Engineer: The target is a response regulatory domain-containing protein from an unclassified Gemmatimonadota bacterium.
Target sequence: MRSSSKNVNPGSVARPQLGALRASDSGGIRGSVTSSQAKRYWGTQRVARVCQVSPATVANWIDQGHLKGHRTPTGRRRVEAADLVEFLKVHEMAVPSDLRSENGTMMVVVVEDDVGYLEALLRTLERADLDIDVVETTNGVDALLEIGRVRPTVILLDYSLPDLNARQVLERLLEPGRKLDAEVIVVTGGVRDDEAASLRKLGVKTIVNKADGISAVVEALRQALQRRKAA
Starting minibinder sequence: NKLKRKLKKKVRKALRKLSKKNKGKAKHKDYFKVLMKQIRKLWKENKGNKDKKKIQRAVRAAQKLFDTEVKKIEKKR
All structures and binding effects here are computed predictions, not measurements.

Where does a variant with the binder mutations Phe32→Asp and Gln56→His land relative to the starting design?

Analyst: Far below it in predicted binding. Phe32, on the binder's second helix, rests against the target's Trp61, His66, Phe87 and His91, while Gln56, on the third, touches target Val53. The variant has no reliable docked structure. A small, charged aspartate probably suits that aromatic patch poorly, though either mutation could contribute. The starting design remains the parent.

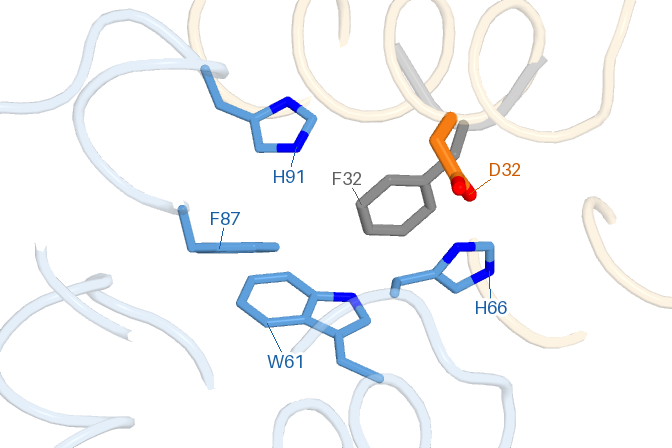
Phe32→Asp overlaid on the parent's pose near Trp61, His66, Phe87 and His91, with the old side chain gray, the new one orange and target residues blue. Throughout, dashed lines are the polar contacts of just the one model drawn; the text goes by what most predictions agree on, which may be fewer bonds.

Engineer: After Trp43→Arg, does the binder hold the target more or less avidly?

Analyst: Less avidly, the prediction suggests, so Trp43 stays. From the second helix, it lies against target Gln52 and hydrogen-bonds to its backbone. With arginine, the complex cannot be placed confidently. This parent may depend on the broad, rigid ring to seat itself.

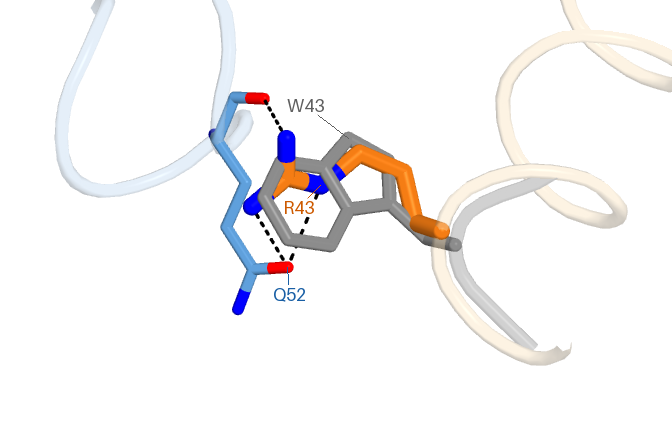
Trp43→Arg beside target Gln52.

Engineer: What do Arg40→Val and Asp67→Glu together do to binding?

Analyst: Nothing notable; predicted binding holds steady, and neither is kept. Arg40, on the second helix, forms a salt bridge with target Glu92 and a hydrogen bond to the His91 backbone, whereas valine only grazes that area. On the third helix, Asp67's hydrogen bond to target Asn60 gives way to a faint touch from glutamate. These polar links appear dispensable, at least in this combination.

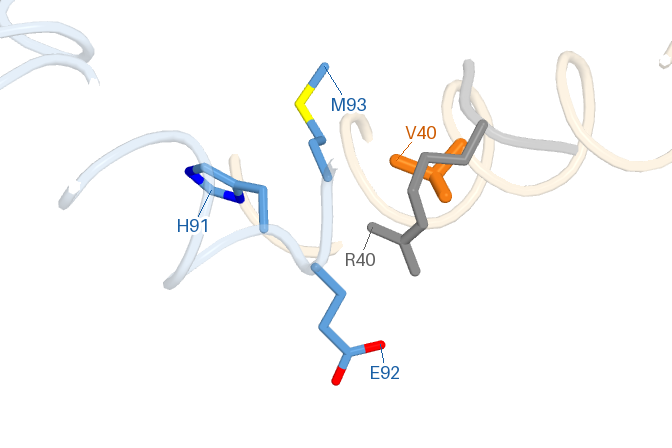
Arg40→Val near target His91, Glu92 and Met93.

Engineer: Does the Arg40→His variant show enhanced affinity over the parent?

Analyst: No, its predicted affinity is diminished, and it is dropped. No dependable pose emerges. Losing the salt bridge to target Glu92 is an incomplete explanation, since the valine variant loses it too. Perhaps the histidine ring fits awkwardly, but the contacts don't settle that.

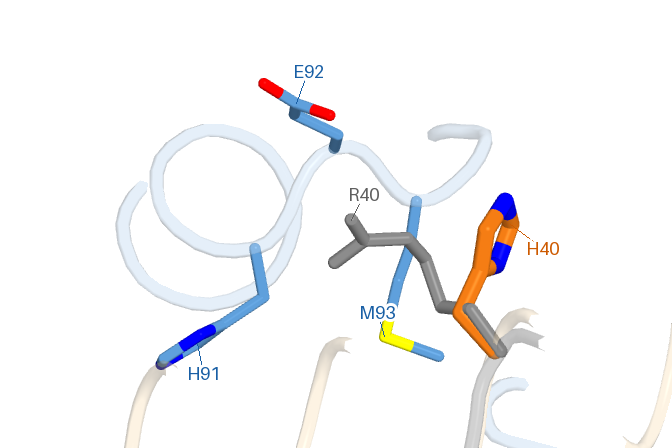
Arg40→His near target His91, Glu92 and Met93.

Engineer: Explain whether the variant with Gln56→Tyr and Arg60→Gln gains or loses affinity.

Analyst: Neither; computed affinity is conserved, and the parent stands. Tyrosine keeps the contact with target Val53 and adds Gln52, while binder Met36 picks up target Met93. At position 60, on the third helix, glutamine skims the target's Ser54, Ala56 and Thr57 just as arginine does. The added contact brings no evident benefit.

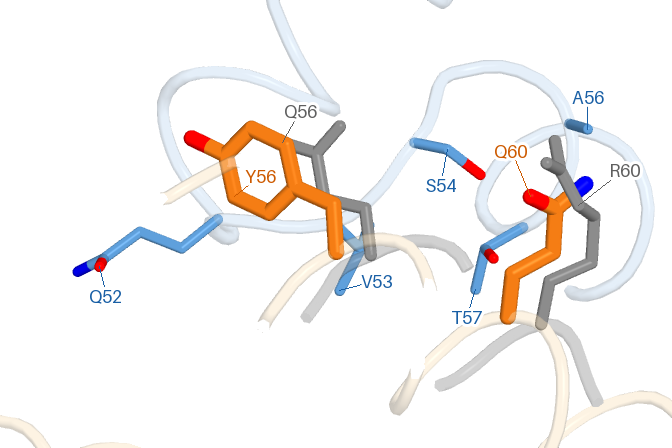
Gln56→Tyr and Arg60→Gln with target Gln52, Val53, Ser54, Ala56 and Thr57.

Engineer: Where does the variant with Arg60→Asp and Gln63→Asn stand against the parent?

Analyst: Far ahead in predicted binding, and it becomes the new parent. Where arginine merely brushed the surface, Asp60 hydrogen-bonds to target Ser54, through both backbone and side chain, and to Thr57. A short carboxylate is a natural acceptor for such hydroxyl and backbone donors. One turn along, Asn63 gives up glutamine's bond to target Asn60, keeps the one to Trp61, and nestles against Thr57 and Trp61.

The second helix adjusts too. Binder Met36 trades target Phe87 for Met93, and Trp43 loses its backbone bond but reaches target Cys51 and Met93. This variant alone cannot divide the credit between the two mutations.

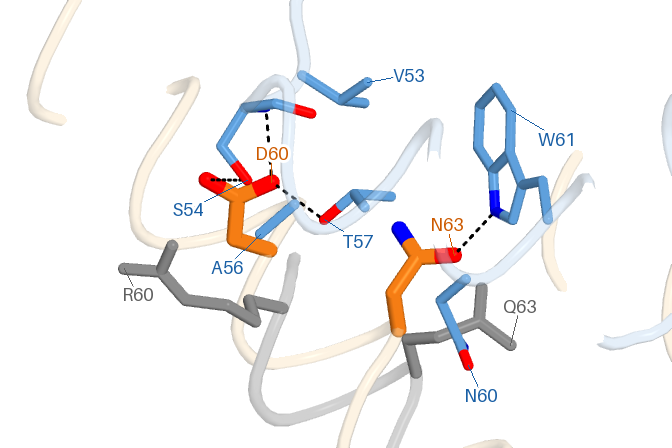
Gln63→Asn and Arg60→Asp with target Val53, Ser54, Ala56, Thr57, Asn60 and Trp61.

Engineer: Where does Glu74→Met land relative to this parent?

Analyst: On par in the prediction, and it is not adopted. Position 74 lies near the end of the third helix, where neither side chain makes lasting contact with the target.

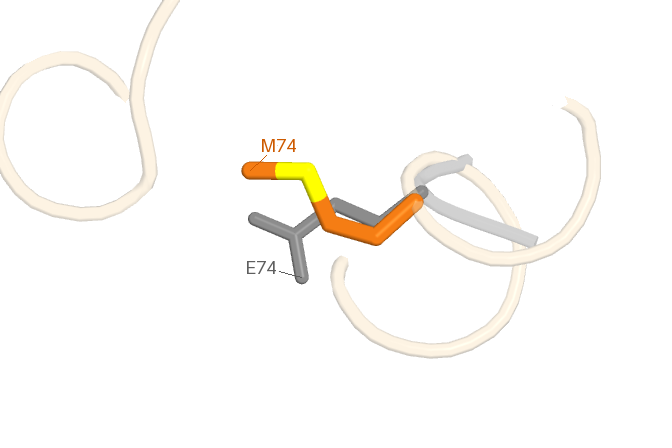
Glu74→Met, with no target residue close enough to be drawn.

Engineer: After Phe32→Leu and Phe66→Tyr, is binding more or less avid?

Analyst: Much less avid, by the prediction, with no trustworthy pose, so both are discarded. Leucine is hydrophobic but lacks the flat ring that Phe32 presents to the target's aromatic patch. Binder Phe66, on the third helix, only grazes target His66, and tyrosine adds a hydroxyl there. The lost ring is the likelier cause, but it isn't isolated.

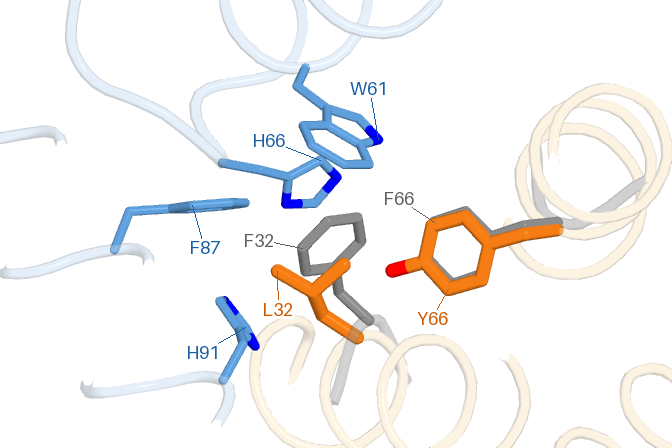
Phe32→Leu and Phe66→Tyr overlaid on the parent's pose near target Trp61, His66, Phe87 and His91.

Engineer: What do Phe32→Tyr and Lys33→Gln do to binding?

Analyst: They are predicted to weaken it sharply, and the parent is unchanged. Again the docking is uncertain. Tyrosine preserves the ring, but its hydroxyl may lack room or a partner in the patch. Binder Lys33 has only slight contact with target His91, although its replacement could also matter.

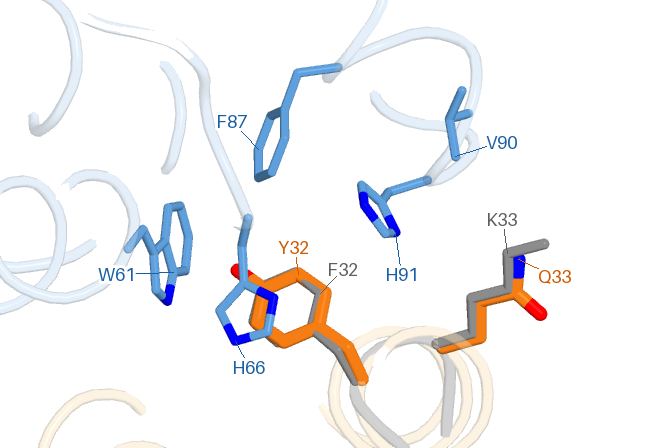
Phe32→Tyr and Lys33→Gln overlaid on the parent's pose near target Trp61, His66, Phe87, Val90 and His91.

Engineer: Does Phe32→Tyr combined with Asp60→His show enhanced affinity?

Analyst: No, predicted affinity is greatly diminished, and neither is retained. The variant finds no convincing placement. It alters both the ring facing the aromatic patch and the carboxylate bonded to target Ser54 and Thr57, so either change could account for the loss.

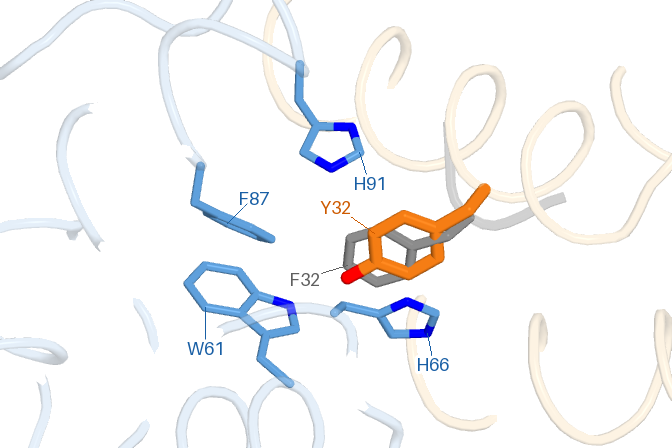
Phe32→Tyr among target Trp61, His66, Phe87 and His91.

Engineer: Does Asp60→Gln alone gain or lose affinity?

Analyst: It loses a great deal of predicted affinity, so Asp60 stays. The hydrogen bonds to target Ser54 and Thr57 vanish, leaving glutamine in loose contact, and binder Asn63 no longer packs against target Trp61. Contacts gained by the binder's Met36, Trp43 and Phe66 don't compensate. This isolates Asp60 as important, probably because its short reach and negative charge match those donors.

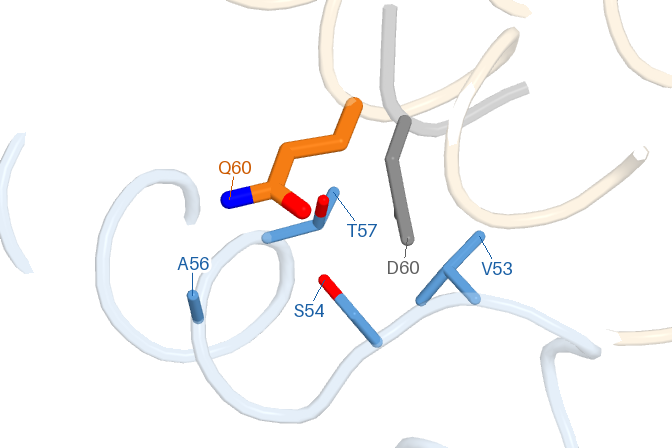
Asp60→Gln near target Val53, Ser54, Ala56 and Thr57.

Engineer: Where does the Met36→Asn variant stand?

Analyst: Far behind the parent in computed binding, and it is set aside. Met36, one turn from Phe32, fits against the target's Trp61, His91 and Met93. With asparagine there is no credible pose. A short, polar amide probably cannot fill the space that the flexible, hydrophobic methionine occupies.

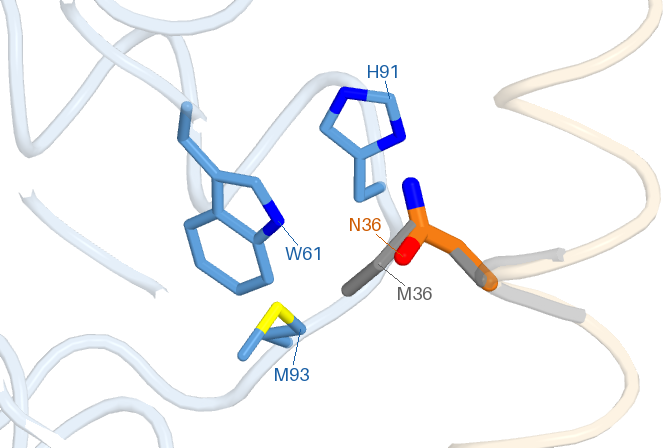
Met36→Asn overlaid on the parent's pose near target Trp61, His91 and Met93.

Engineer: Where does Gln56→Leu land?

Analyst: On par with the parent, as modelled, so glutamine stays. Leucine touches target Val53 just as glutamine does. Binder Trp43 regains its bond to the target's Gln52 backbone while leaving Cys51 and Met93. Extra hydrophobicity at position 56 seems to earn nothing.

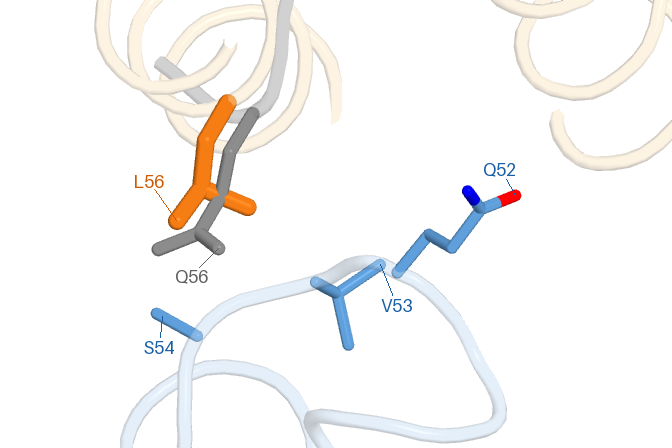
Gln56→Leu beside target Gln52, Val53 and Ser54.

Engineer: After Trp43→Arg in the present parent, does the binder hold on more or less avidly?

Analyst: More avidly, according to the prediction, and this variant becomes the parent. Tryptophan lies against the target's Cys51, Gln52 and Met93 without a hydrogen bond. Arginine instead bonds to the backbone of Cys51 and Gln52, where a target helix gives way to a loop and carbonyls can accept its hydrogens. The same mutation lowers predicted binding in the starting design, so Asp60 and Asn63 may steady the binder enough for a flexible arginine to pay off.

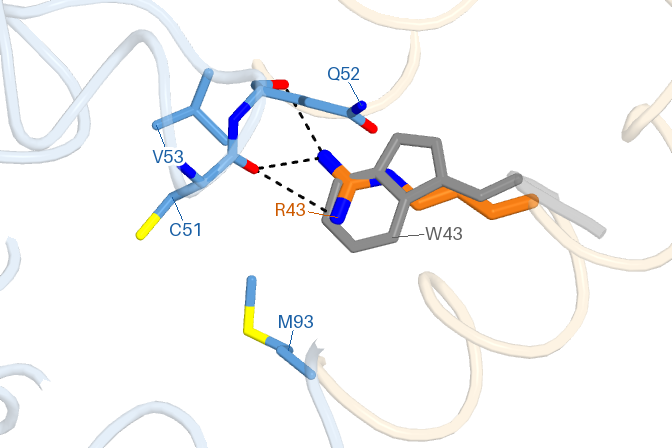
Trp43→Arg with target Cys51, Gln52, Val53 and Met93.

Engineer: What does Gln56→Thr do to binding?

Analyst: Nothing notable in the prediction, and it isn't carried forward. In this parent, glutamine touches target Gln52 and Val53. The shorter threonine keeps only Val53, and binder Asp60 loses its own contact with that valine, apparently at little cost.

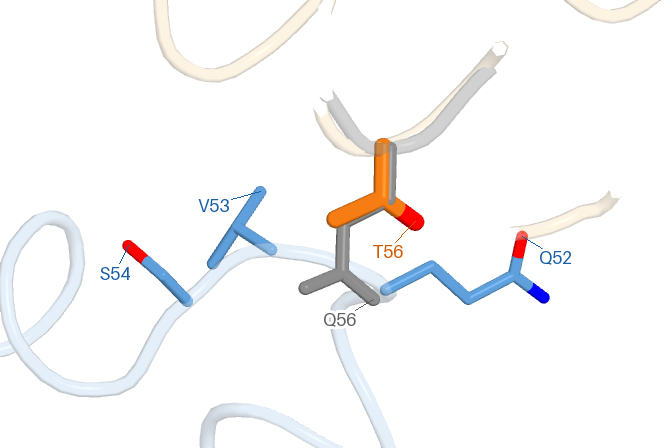
Gln56→Thr beside target Gln52, Val53 and Ser54.

Engineer: Does Gln56→Thr together with Val59→Thr show enhanced affinity?

Analyst: No, predicted affinity is much diminished, and the parent stands. Since Thr56 alone is neutral, the loss points to Val59→Thr on the third helix, at least in this pairing. Yet threonine contacts target Val53 more than valine does, and binder Met36 regains target Phe87, so the contacts don't explain it. A hydroxyl in a hydrophobic spot may be costly.

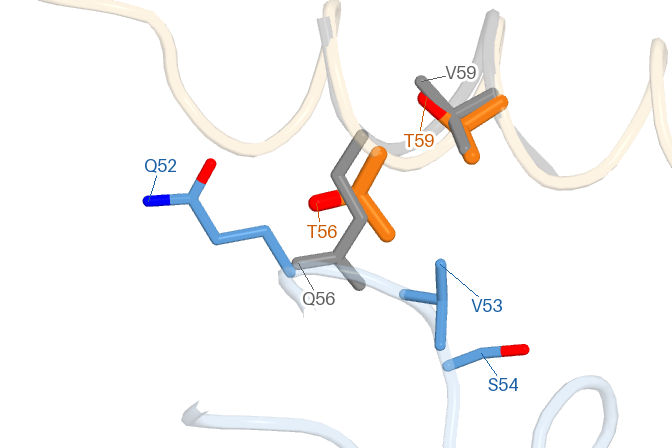
Gln56→Thr and Val59→Thr near target Gln52, Val53 and Ser54.

Engineer: Does Asp67→Met gain or lose affinity?

Analyst: Neither; predicted affinity is conserved, and Asp67 stays. Methionine replaces the hydrogen bond to target Asn60 with simple packing against it. As with the glutamate variant, that bond appears optional.

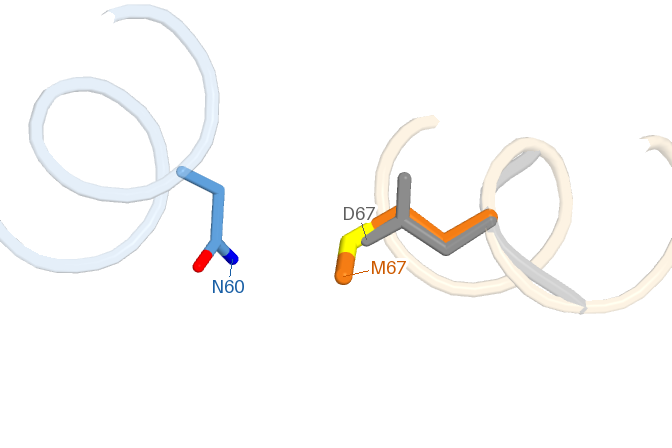
Asp67→Met beside target Asn60, with the parent overlaid on the variant's pose.

Engineer: Which design is best overall?

Analyst: The one carrying Trp43→Arg, Arg60→Asp and Gln63→Asn. Its modelled interface is confident, and its predicted binding is far better than the starting design's.
Final sequence: NKLKRKLKKKVRKALRKLSKKNKGKAKHKDYFKVLMKQIRKLRKENKGNKDKKKIQRAVDAANKLFDTEVKKIEKKR

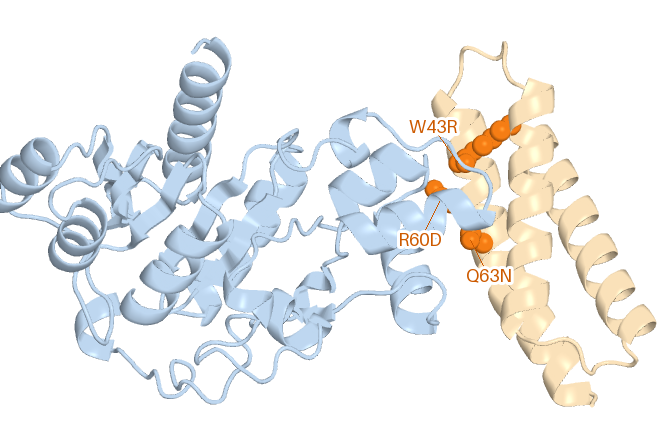
The whole final complex, with the target pale blue, the binder pale orange and side chains that differ from the start as orange spheres.

Engineer: What does this target want from a binder?

Analyst: The predictions favor hydrophobic packing from the second helix and short polar side chains from the third. Binder Phe32 and Met36 cover the patch around target Trp61 and His91. Asparagine at 36 is strongly disfavored, as is every variant replacing Phe32, though each of those carries a second mutation. Binder Asp60 supplies the acceptor for target Ser54 and Thr57, which glutamine cannot match. Asn63 accompanies it against target Trp61, with its own share untested. With that pair in place, arginine at 43 is preferred, bonding to the target's Cys51 and Gln52 backbone.

The predictions also favor keeping valine at binder position 59 and avoiding histidine at 40. Binder His28 bonds to target His66 but is never varied. Positions 56, 67 and 74 tolerate several changes without any predicted gain.